The face of the target that this binder covers is a mix of greasy and acidic: helices offer small hydrophobic side chains, and the loops beside them carry several negative charges. The target is a carrier domain-containing protein from Eubacteriales, and the chain shown may be one domain of it.

Target sequence: MEKEQIVTKLTEVIHDVLPELDEVDMHANMVNEYGVNSVSLIRLLVAAESKFDISFTDYELALSDYDSFSDIAAVIAEKLA

In this numbering, Ile6, Val7, Ala73, Ala74 and Val75 supply much of the hydrophobic surface. Asp65, Asp67, Asp71 and Glu78 supply negative charge, and Met26 and His27 sit on a neighbouring loop.

The binder is a nanobody, numbered sequentially along its chain, which reaches the target with its three CDR loops.

Starting sequence: QVQLVESGGGLVQAGGSLRLSCGASGTDDRIDYMGWYRQASGKQRELVASIVGDRRIKYADSVKGRFTISRDNAKNTVYLQMNSLKPEDTAVYYCKALRVTSIGIDEYWGQGTQVTVSS

The two are predicted to dock like this:
Amino acid sequence: MEKEQIVTKLTEVIHDVLPELDEVDMHANMVNEYGVNSVSLIRLLVAAESKFDISFTDYELALSDYDSFSDIAAVIAEKLA
Amino acid sequence: QVQLVESGGGLVQAGGSLRLSCGASGTDDRIDYMGWYRQASGKQRELVASIVGDRRIKYADSVKGRFTISRDNAKNTVYLQMNSLKPEDTAVYYCKALRVTSIGIDEYWGQGTQVTVSS
């Protein structure tokens, strides 16, 4: 999967898991701006595993490791490299 | 245009230390990923250490406990503190950065800085 598609596909996953969100700022704080909690984060990451055909470790599923959706995009890019 | 400039390489005796710096210029935007890779003569380029945001850090097994990655977000600068250096750490060290945009991910590489560890 090309890196150019990661943001587009992650945005699709975000809207699938969090349909109440409209436009998202990839660099905004997910907890503060969008109310993402541990349950929502886990759902998002699991959906991303399917979308990108990747696996997150238990360490990578911790909410404390991510501030913004762009952090998730960077982890996905690293895993697909 | 974003440019990565590495510095801090050089010749050092085994057991010594070096600190590499990589500054990103040409943007005020946040850099989402910064990392260090190395390529020894005749080998494939390999990940040494990376950092996503401020907190997700990864090290190659061969450098754990000896190398420390850190970043200064105010300057878009990443550092690699290399302690207890060994001759097998001899390589060209490259800085890599990823910038997440609204439409994609931009990837940048530095020119590389030579690290030579003598016995």
């Amino acid at each position: 999967m090309e890196k150019e598609q990661i943001v587009t596909k992650l945005t699709e996953v975000i809207h699938d898991v969090l349909p109440e969100l409209d436009e998202v700022d990839m660099h905004a704080n997910m907890v503060n701006e969008y109310g993402v909690n541990s349950v929502s984060l886990i759902r998002l990451l699991v959906a991303a595993e399917s979308k990108f055909d990747i696996s997150f470790t238990d360490y990578e599923l911790a909410l404390s490791d991510y501030d913004s959706f762009s952090d998730i995009a960077a982890v996905i890019a690293e895993k697909l490299a | 245009q974003v440019q990565l400039v590495e510095s801090g390489g050089g010749l050092v005796q085994a057991g010594g230390s070096l600190r590499l710096s990589c500054g990103a210029s040409g943007t005020d935007d946040r850099i989402d990923y910064m990392g260090w890779y190395r390529q020894a003569s005749g080998k494939q380029r390999e990940l040494v250490a990376s950092i996503v945001g401020d907190r997700r850090i990864k090290y190659a097994d061969s450098v754990k406990g000896r190398f420390t990655i850190s970043r200064d977000n105010a300057k878009n600068t990443v550092y690699l503190q290399m302690n207890s250096l060994k001759p097998e750490d001899t390589a060209v060290y490259y800085c890599k950065a990823l910038r997440v945009t609204s439409i994609g991910i931009d990837e940048y590489w530095g020119q590389g800085t030579q690290v030579t560890v003598s016995s």

Each mutation's effect is inferred from how a structure prediction model scores the interface, so structures and outcomes alike are computed, not measured. Each variant is built on the best design so far, called the template.

## Ser102→Asn in CDR3

What happens when Ser102, a small polar residue in CDR3, becomes the longer amide Asn?

Prediction: the mutation is expected to enhance affinity by a large margin, and Asn102 enters the template. The starting design has no reliable modelled pose, so Ser102 has no contacts to compare. Asn102 packs against target Met26 and hydrogen-bonds to its backbone. The longer polar side chain probably helps by reaching that loop.

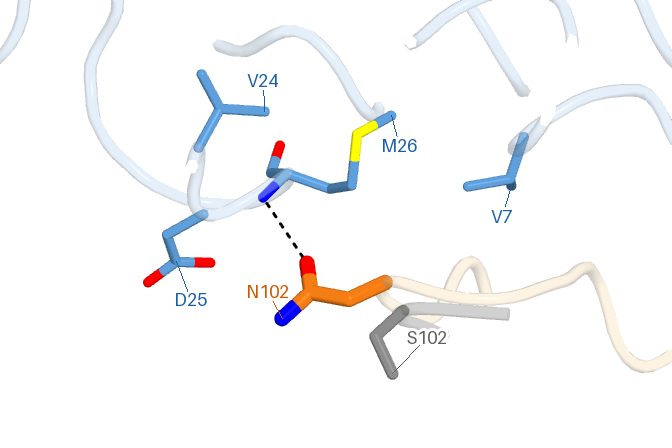
Ser102→Asn beside target residues Val7, Val24, Asp25 and Met26, with the old side chain in gray, the new one in orange and the target's residues in blue. Here and below, any dashes link polar atoms that lie close in one sampled model; the discussion ignores those that don't recur across predictions.

## Val52→Gln in CDR2

Val52 packs on target Asp71, Ala74 and Val75. Can a longer, polar Gln serve there?

Prediction: the variant is inferior by the score, so Val52 stays. Gln52 keeps only the packing on Ala74. Elsewhere, binder Arg56 gains a salt bridge with Asp65, while Ser50 loses its hydrogen bond to Glu78. A polar side chain is likely a poorer match for this partly hydrophobic patch.

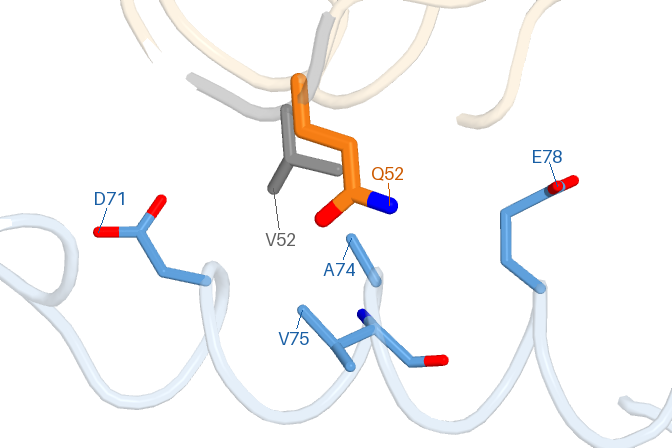
Val52→Gln near target residues Asp71, Ala74, Val75 and Glu78.

## Thr101→Asp in CDR3

Thr101 lies at the edge of the interface, only just reaching target Val7 and Met26. What does a negative charge do here?

Prediction: Asp101 is predicted to impair binding, and the template is unchanged. The new side chain makes equally slight contacts, now including His27. Binder Arg56 shifts too, trading backbone hydrogen bonds for salt bridges with Glu60 and Glu78. These contacts don't explain the drop.

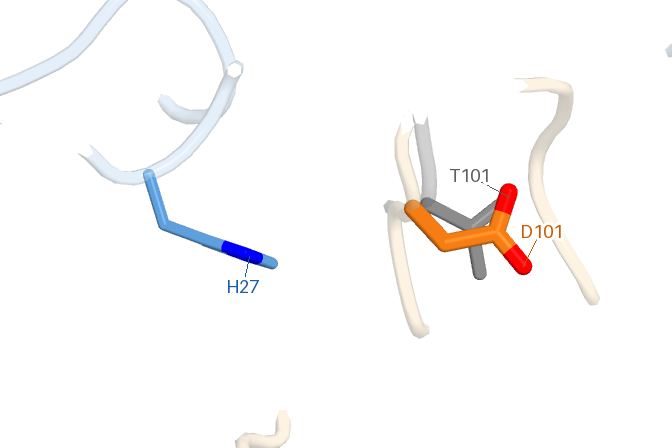
Thr101→Asp, with target residue His27.

## Arg56→Met in CDR2

Arg56 hydrogen-bonds to the target backbone at Tyr59 and Ala62 and packs on Glu60 and Tyr66. What if its charge gives way to the flexible, hydrophobic Met?

Prediction: the variant is superior by the score, and Met56 joins the template. It gives up the hydrogen bonds but packs across Asp65, Tyr66, Asp71 and Val75. Nearby, binder Lys58 now forms salt bridges with Glu60 and Glu78. Broader packing by an uncharged side chain is a plausible reason for the gain.

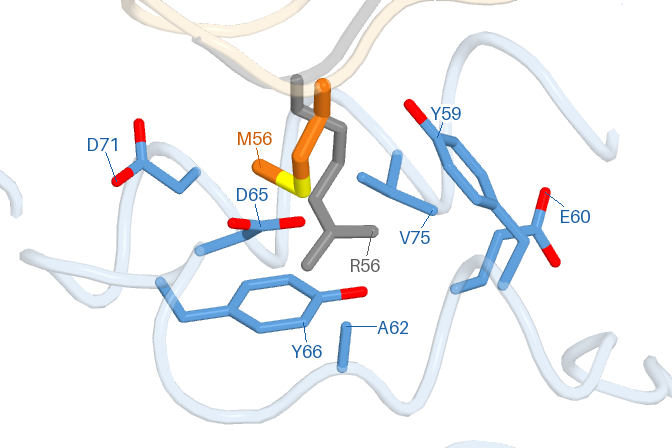
Arg56→Met among target residues Tyr59, Glu60, Ala62, Asp65, Tyr66, Asp71 and Val75.

## Arg55→Asn with Asn102→Thr

Arg55, in CDR2, forms salt bridges with target Asp65 and Asp67 and hydrogen-bonds to the backbone of Ser64. Asn102 holds Met26. How does the design fare with Asn at 55 and Thr at 102?

Prediction: the pair is expected to reduce affinity severely, and neither mutation is kept. The model finds no pose it trusts, so there are no new contacts to read. Asn55 cannot form Arg55's salt bridges, but this variant alone cannot divide the blame between the two positions.

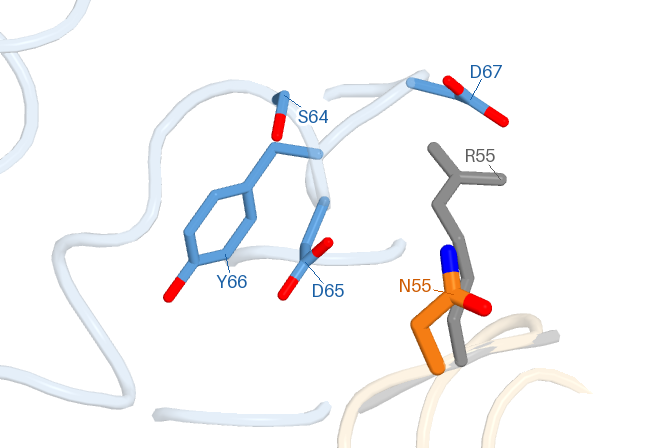
Arg55→Asn near target residues Ser64, Asp65, Tyr66 and Asp67.

## Val100→Tyr in CDR3

Val100 packs on target Met26, Ser70 and Ala73, while its backbone hydrogen-bonds to His27. Is there room for a large aromatic ring?

Prediction: Tyr100 is predicted to impair binding drastically, and Val100 remains. No dependable pose survives. The likeliest reason is size: Tyr is far bulkier than Val, and this site appears to be tightly filled.

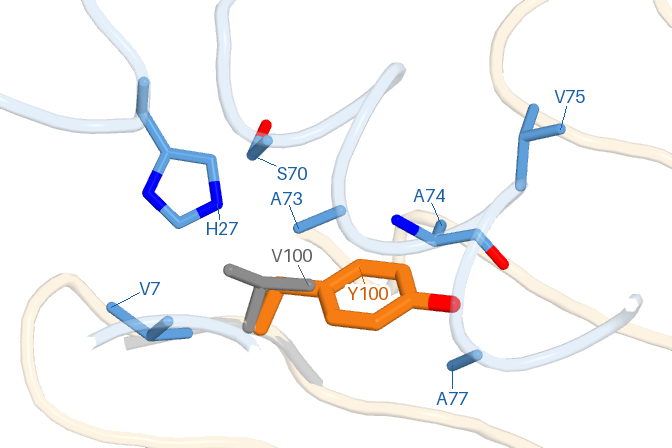
Val100→Tyr laid onto the template's pose, with target residues Val7, His27, Ser70, Ala73, Ala74, Val75 and Ala77.

## Val100→Leu with Ile105→Leu

Ile105, also in CDR3, packs on target Lys3, Ile6, Val7 and Ala73. What if both it and Val100 become Leu, keeping the hydrophobic character but changing the shape?

Prediction: the double variant is far inferior by the score, and the template keeps Val100 and Ile105. Again the model settles on no credible pose. Hydrophobicity alone seems not to be enough, though which Leu does the harm, or whether both do, stays open.

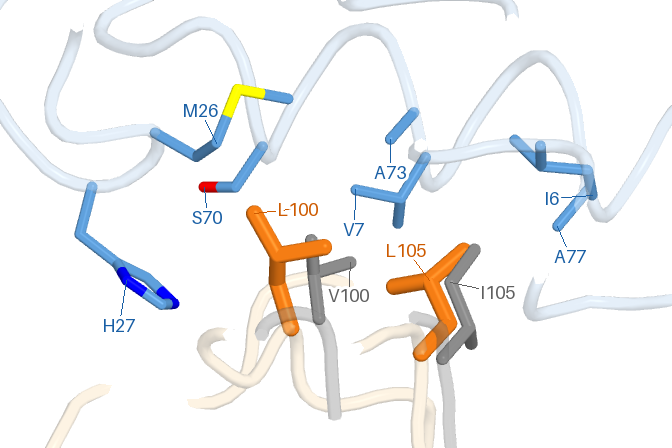
Val100→Leu and Ile105→Leu near target residues Ile6, Val7, Met26, His27, Ser70, Ala73 and Ala77.

## Ile57→Glu in CDR2

Ile57 meets the target through its backbone, which hydrogen-bonds to Tyr59. Does swapping its side chain for an acidic one matter?

Prediction: the mutation is expected to leave affinity about the same, and Ile57 is retained. The backbone hydrogen bond persists, though binder Met56 loses its packing on Asp71. The side chain has no listed contact of its own before or after, which fits the neutral result.

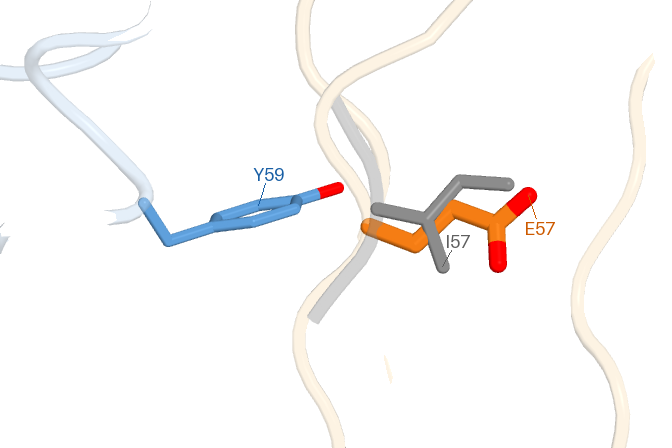
Ile57→Glu, with target residue Tyr59.

## Ser50→Lys in CDR2

Ser50 hydrogen-bonds to target Glu78. Would a long, positively charged Lys make a better partner for that acid?

Prediction: Lys50 is predicted to impair binding badly, so Ser50 stays. The expected salt bridge with Glu78 does form, and binder Tyr33, Tyr37 and Lys96 also engage that residue. Yet Val52 loses its packing on Ala74, Met56 its packing on Asp71, and Lys58 its salt bridge with Glu60. Perhaps the larger side chain disturbs its neighbours at a cost the new charge pair doesn't repay.

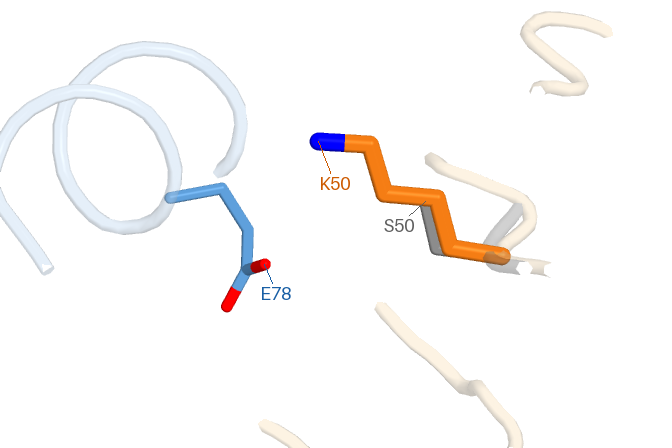
Ser50→Lys facing target residue Glu78.

## Asp32→Tyr with Ser50→Thr

Asp32, in CDR1, hydrogen-bonds to target His27 and Ser70 but sits close to Asp71, which has the same charge. What do Tyr at 32 and Thr at 50 do together?

Prediction: the combination is much inferior by the score, and both mutations are dropped. With no trustworthy pose, the contacts cannot say why. Tyr32 removes the like-charge clash but adds bulk, and Thr50 is slightly larger than Ser; their effects can't be separated here.

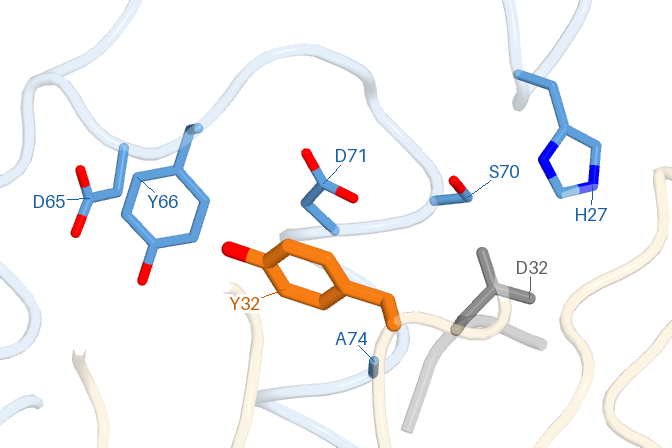
Asp32→Tyr near target residues His27, Asp65, Tyr66, Ser70, Asp71 and Ala74.

## Arg55→His in CDR2

Arg55 bridges target Asp65 and Asp67. Can His, smaller and often uncharged, stand in for it?

Prediction: His55 is expected to reduce affinity, and Arg55 holds its place. His55 still packs on Asp65, and its backbone hydrogen-bonds to Tyr59, but both salt bridges and the side chain's bond to the Ser64 backbone are gone. Weaker charge pairing is the probable cause.

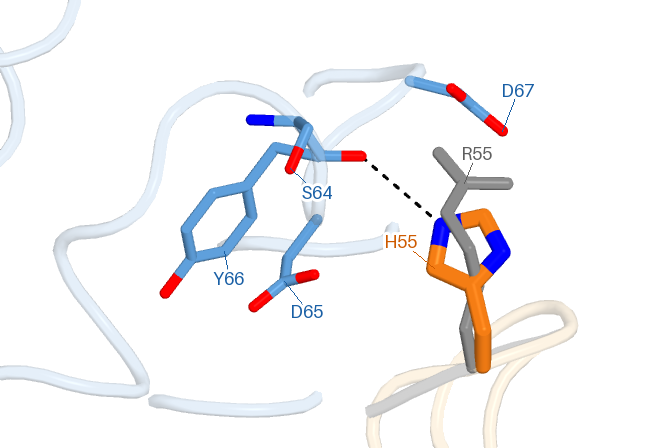
Arg55→His near target residues Ser64, Asp65, Tyr66 and Asp67.

## Arg55→Lys in CDR2

What if position 55 keeps a full positive charge but carries it on Lys?

Prediction: the variant scores on a par with the template, which keeps Arg55. Lys55 loses the bond to the Ser64 backbone and the salt bridge with Asp65, yet retains the one with Asp67 and the packing on Asp65. Keeping the positive charge may be what preserves the score.

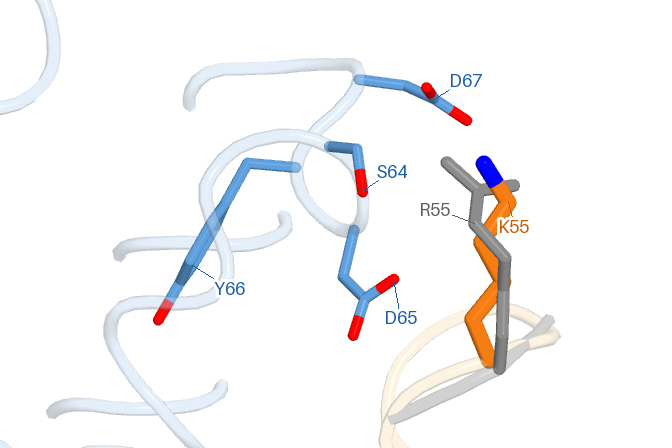
Arg55→Lys near target residues Ser64, Asp65, Tyr66 and Asp67.

## Asp32→Thr with Asp54→Arg

Asp54, in CDR2, has no steady contact with the target. What follows if it becomes Arg while Asp32 becomes the small, neutral Thr?

Prediction: the pair is predicted to improve binding, and both mutations enter the template. Thr32 loses the bond to His27 but keeps the one to Ser70, and packs on Ser70 and Ala74. Arg54 forms a salt bridge with Asp67 and hydrogen-bonds to the Ser64 backbone, while Arg55 gives up its own bridge to Asp67. Removing negative charge opposite an acidic surface plausibly helps, but the two contributions remain untangled.

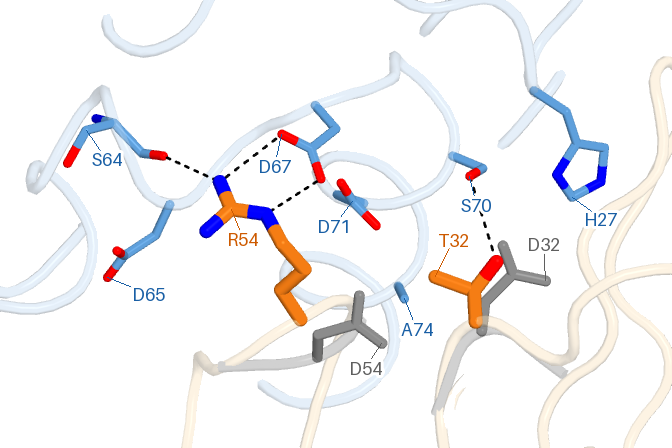
Asp32→Thr and Asp54→Arg among target residues His27, Ser64, Asp65, Asp67, Ser70, Asp71 and Ala74.

## Gly53→Arg with Val100→Tyr

Gly53, in CDR2, just brushes target Asp71. How does Arg there combine with Tyr at position 100 in the updated template?

Prediction: the double variant is expected to reduce affinity greatly, and neither mutation is adopted. The pose is lost. Val100→Tyr had the same result alone in an earlier template, so it may account for this one; the effect of Arg53 is hidden.

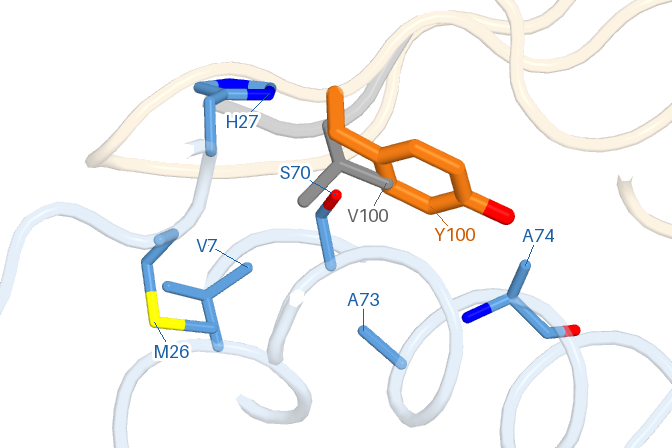
Val100→Tyr near target residues Val7, Met26, His27, Ser70, Ala73 and Ala74.

## Met56→Arg in CDR2

With Arg now at position 54, how does restoring Arg at position 56 compare with Met?

Prediction: Arg56 is inferior by the score, and Met56 stays. It gains salt bridges with target Glu60 and Glu78 but keeps only the Val75 part of Met56's packing. Thr32 also loses its bond to Ser70, and Arg54 its bond to the Ser64 backbone. Here too, packing seems worth more than added charge.

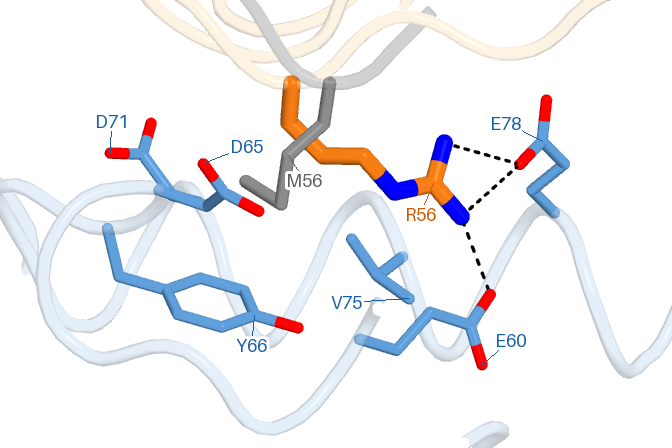
Met56→Arg among target residues Glu60, Asp65, Tyr66, Asp71, Val75 and Glu78.

## Val100→Ser in CDR3

If Val100 becomes the small, polar Ser, is the backbone contact enough?

Prediction: Ser100 is predicted to impair binding severely, leaving Val100 in place. The backbone hydrogen bond to His27 remains, but the packing on Met26, Ser70 and Ala73 disappears. Thr32 and Arg54 lose contacts as well. The missing hydrophobic bulk is the likely reason.

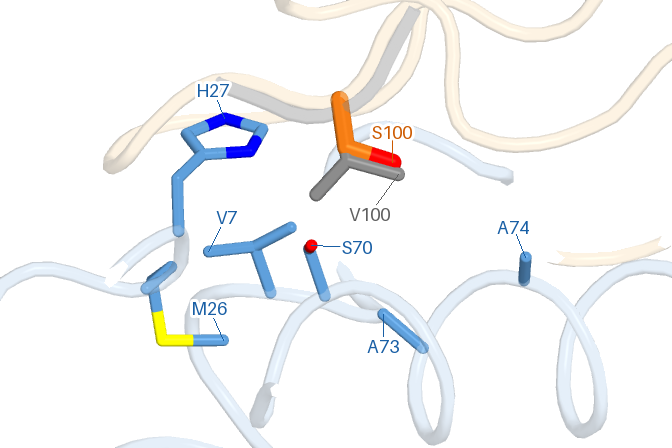
Val100→Ser near target residues Val7, Met26, His27, Ser70, Ala73 and Ala74.

## The best design

The best-scoring design carries Asp32→Thr, Asp54→Arg, Arg56→Met and Ser102→Asn. It is far superior to the start by the score, with a confident modelled interface, though whether it really binds is unknown.

Final sequence: QVQLVESGGGLVQAGGSLRLSCGASGTDDRITYMGWYRQASGKQRELVASIVGRRMIKYADSVKGRFTISRDNAKNTVYLQMNSLKPEDTAVYYCKALRVTNIGIDEYWGQGTQVTVSS

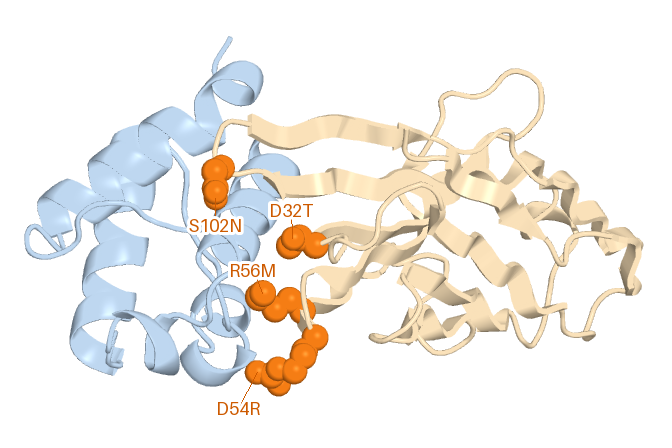
The whole final complex, with the target in pale blue, the binder in pale orange and the side chains that differ from the start as orange spheres.

## What this target wants from a binder

The predictions favor a hydrophobic core flanked by positive charge. In CDR3, position 100 wants Val: Tyr and Ser both fare far worse, and Leu fails alongside a second change. Ile105 packs on Ile6, Val7 and Ala73 and is best left alone, though it was never tested singly. Asn102 suits the Met26 loop.

In CDR2, Val52 and Met56 should stay hydrophobic, since Gln at 52 and Arg at 56 both score worse. Position 55 needs a positive charge facing Asp65 and Asp67; Lys serves about as well as Arg, while His does not. Arg54 and Thr32 look favorable, but only as a pair. Ser50 should stay small beside Glu78, as Lys is far worse there even with its salt bridge.

Above all, the predictions warn against trading packing for charge at the core, and against judging a mutation by one attractive new contact while its neighbours lose theirs.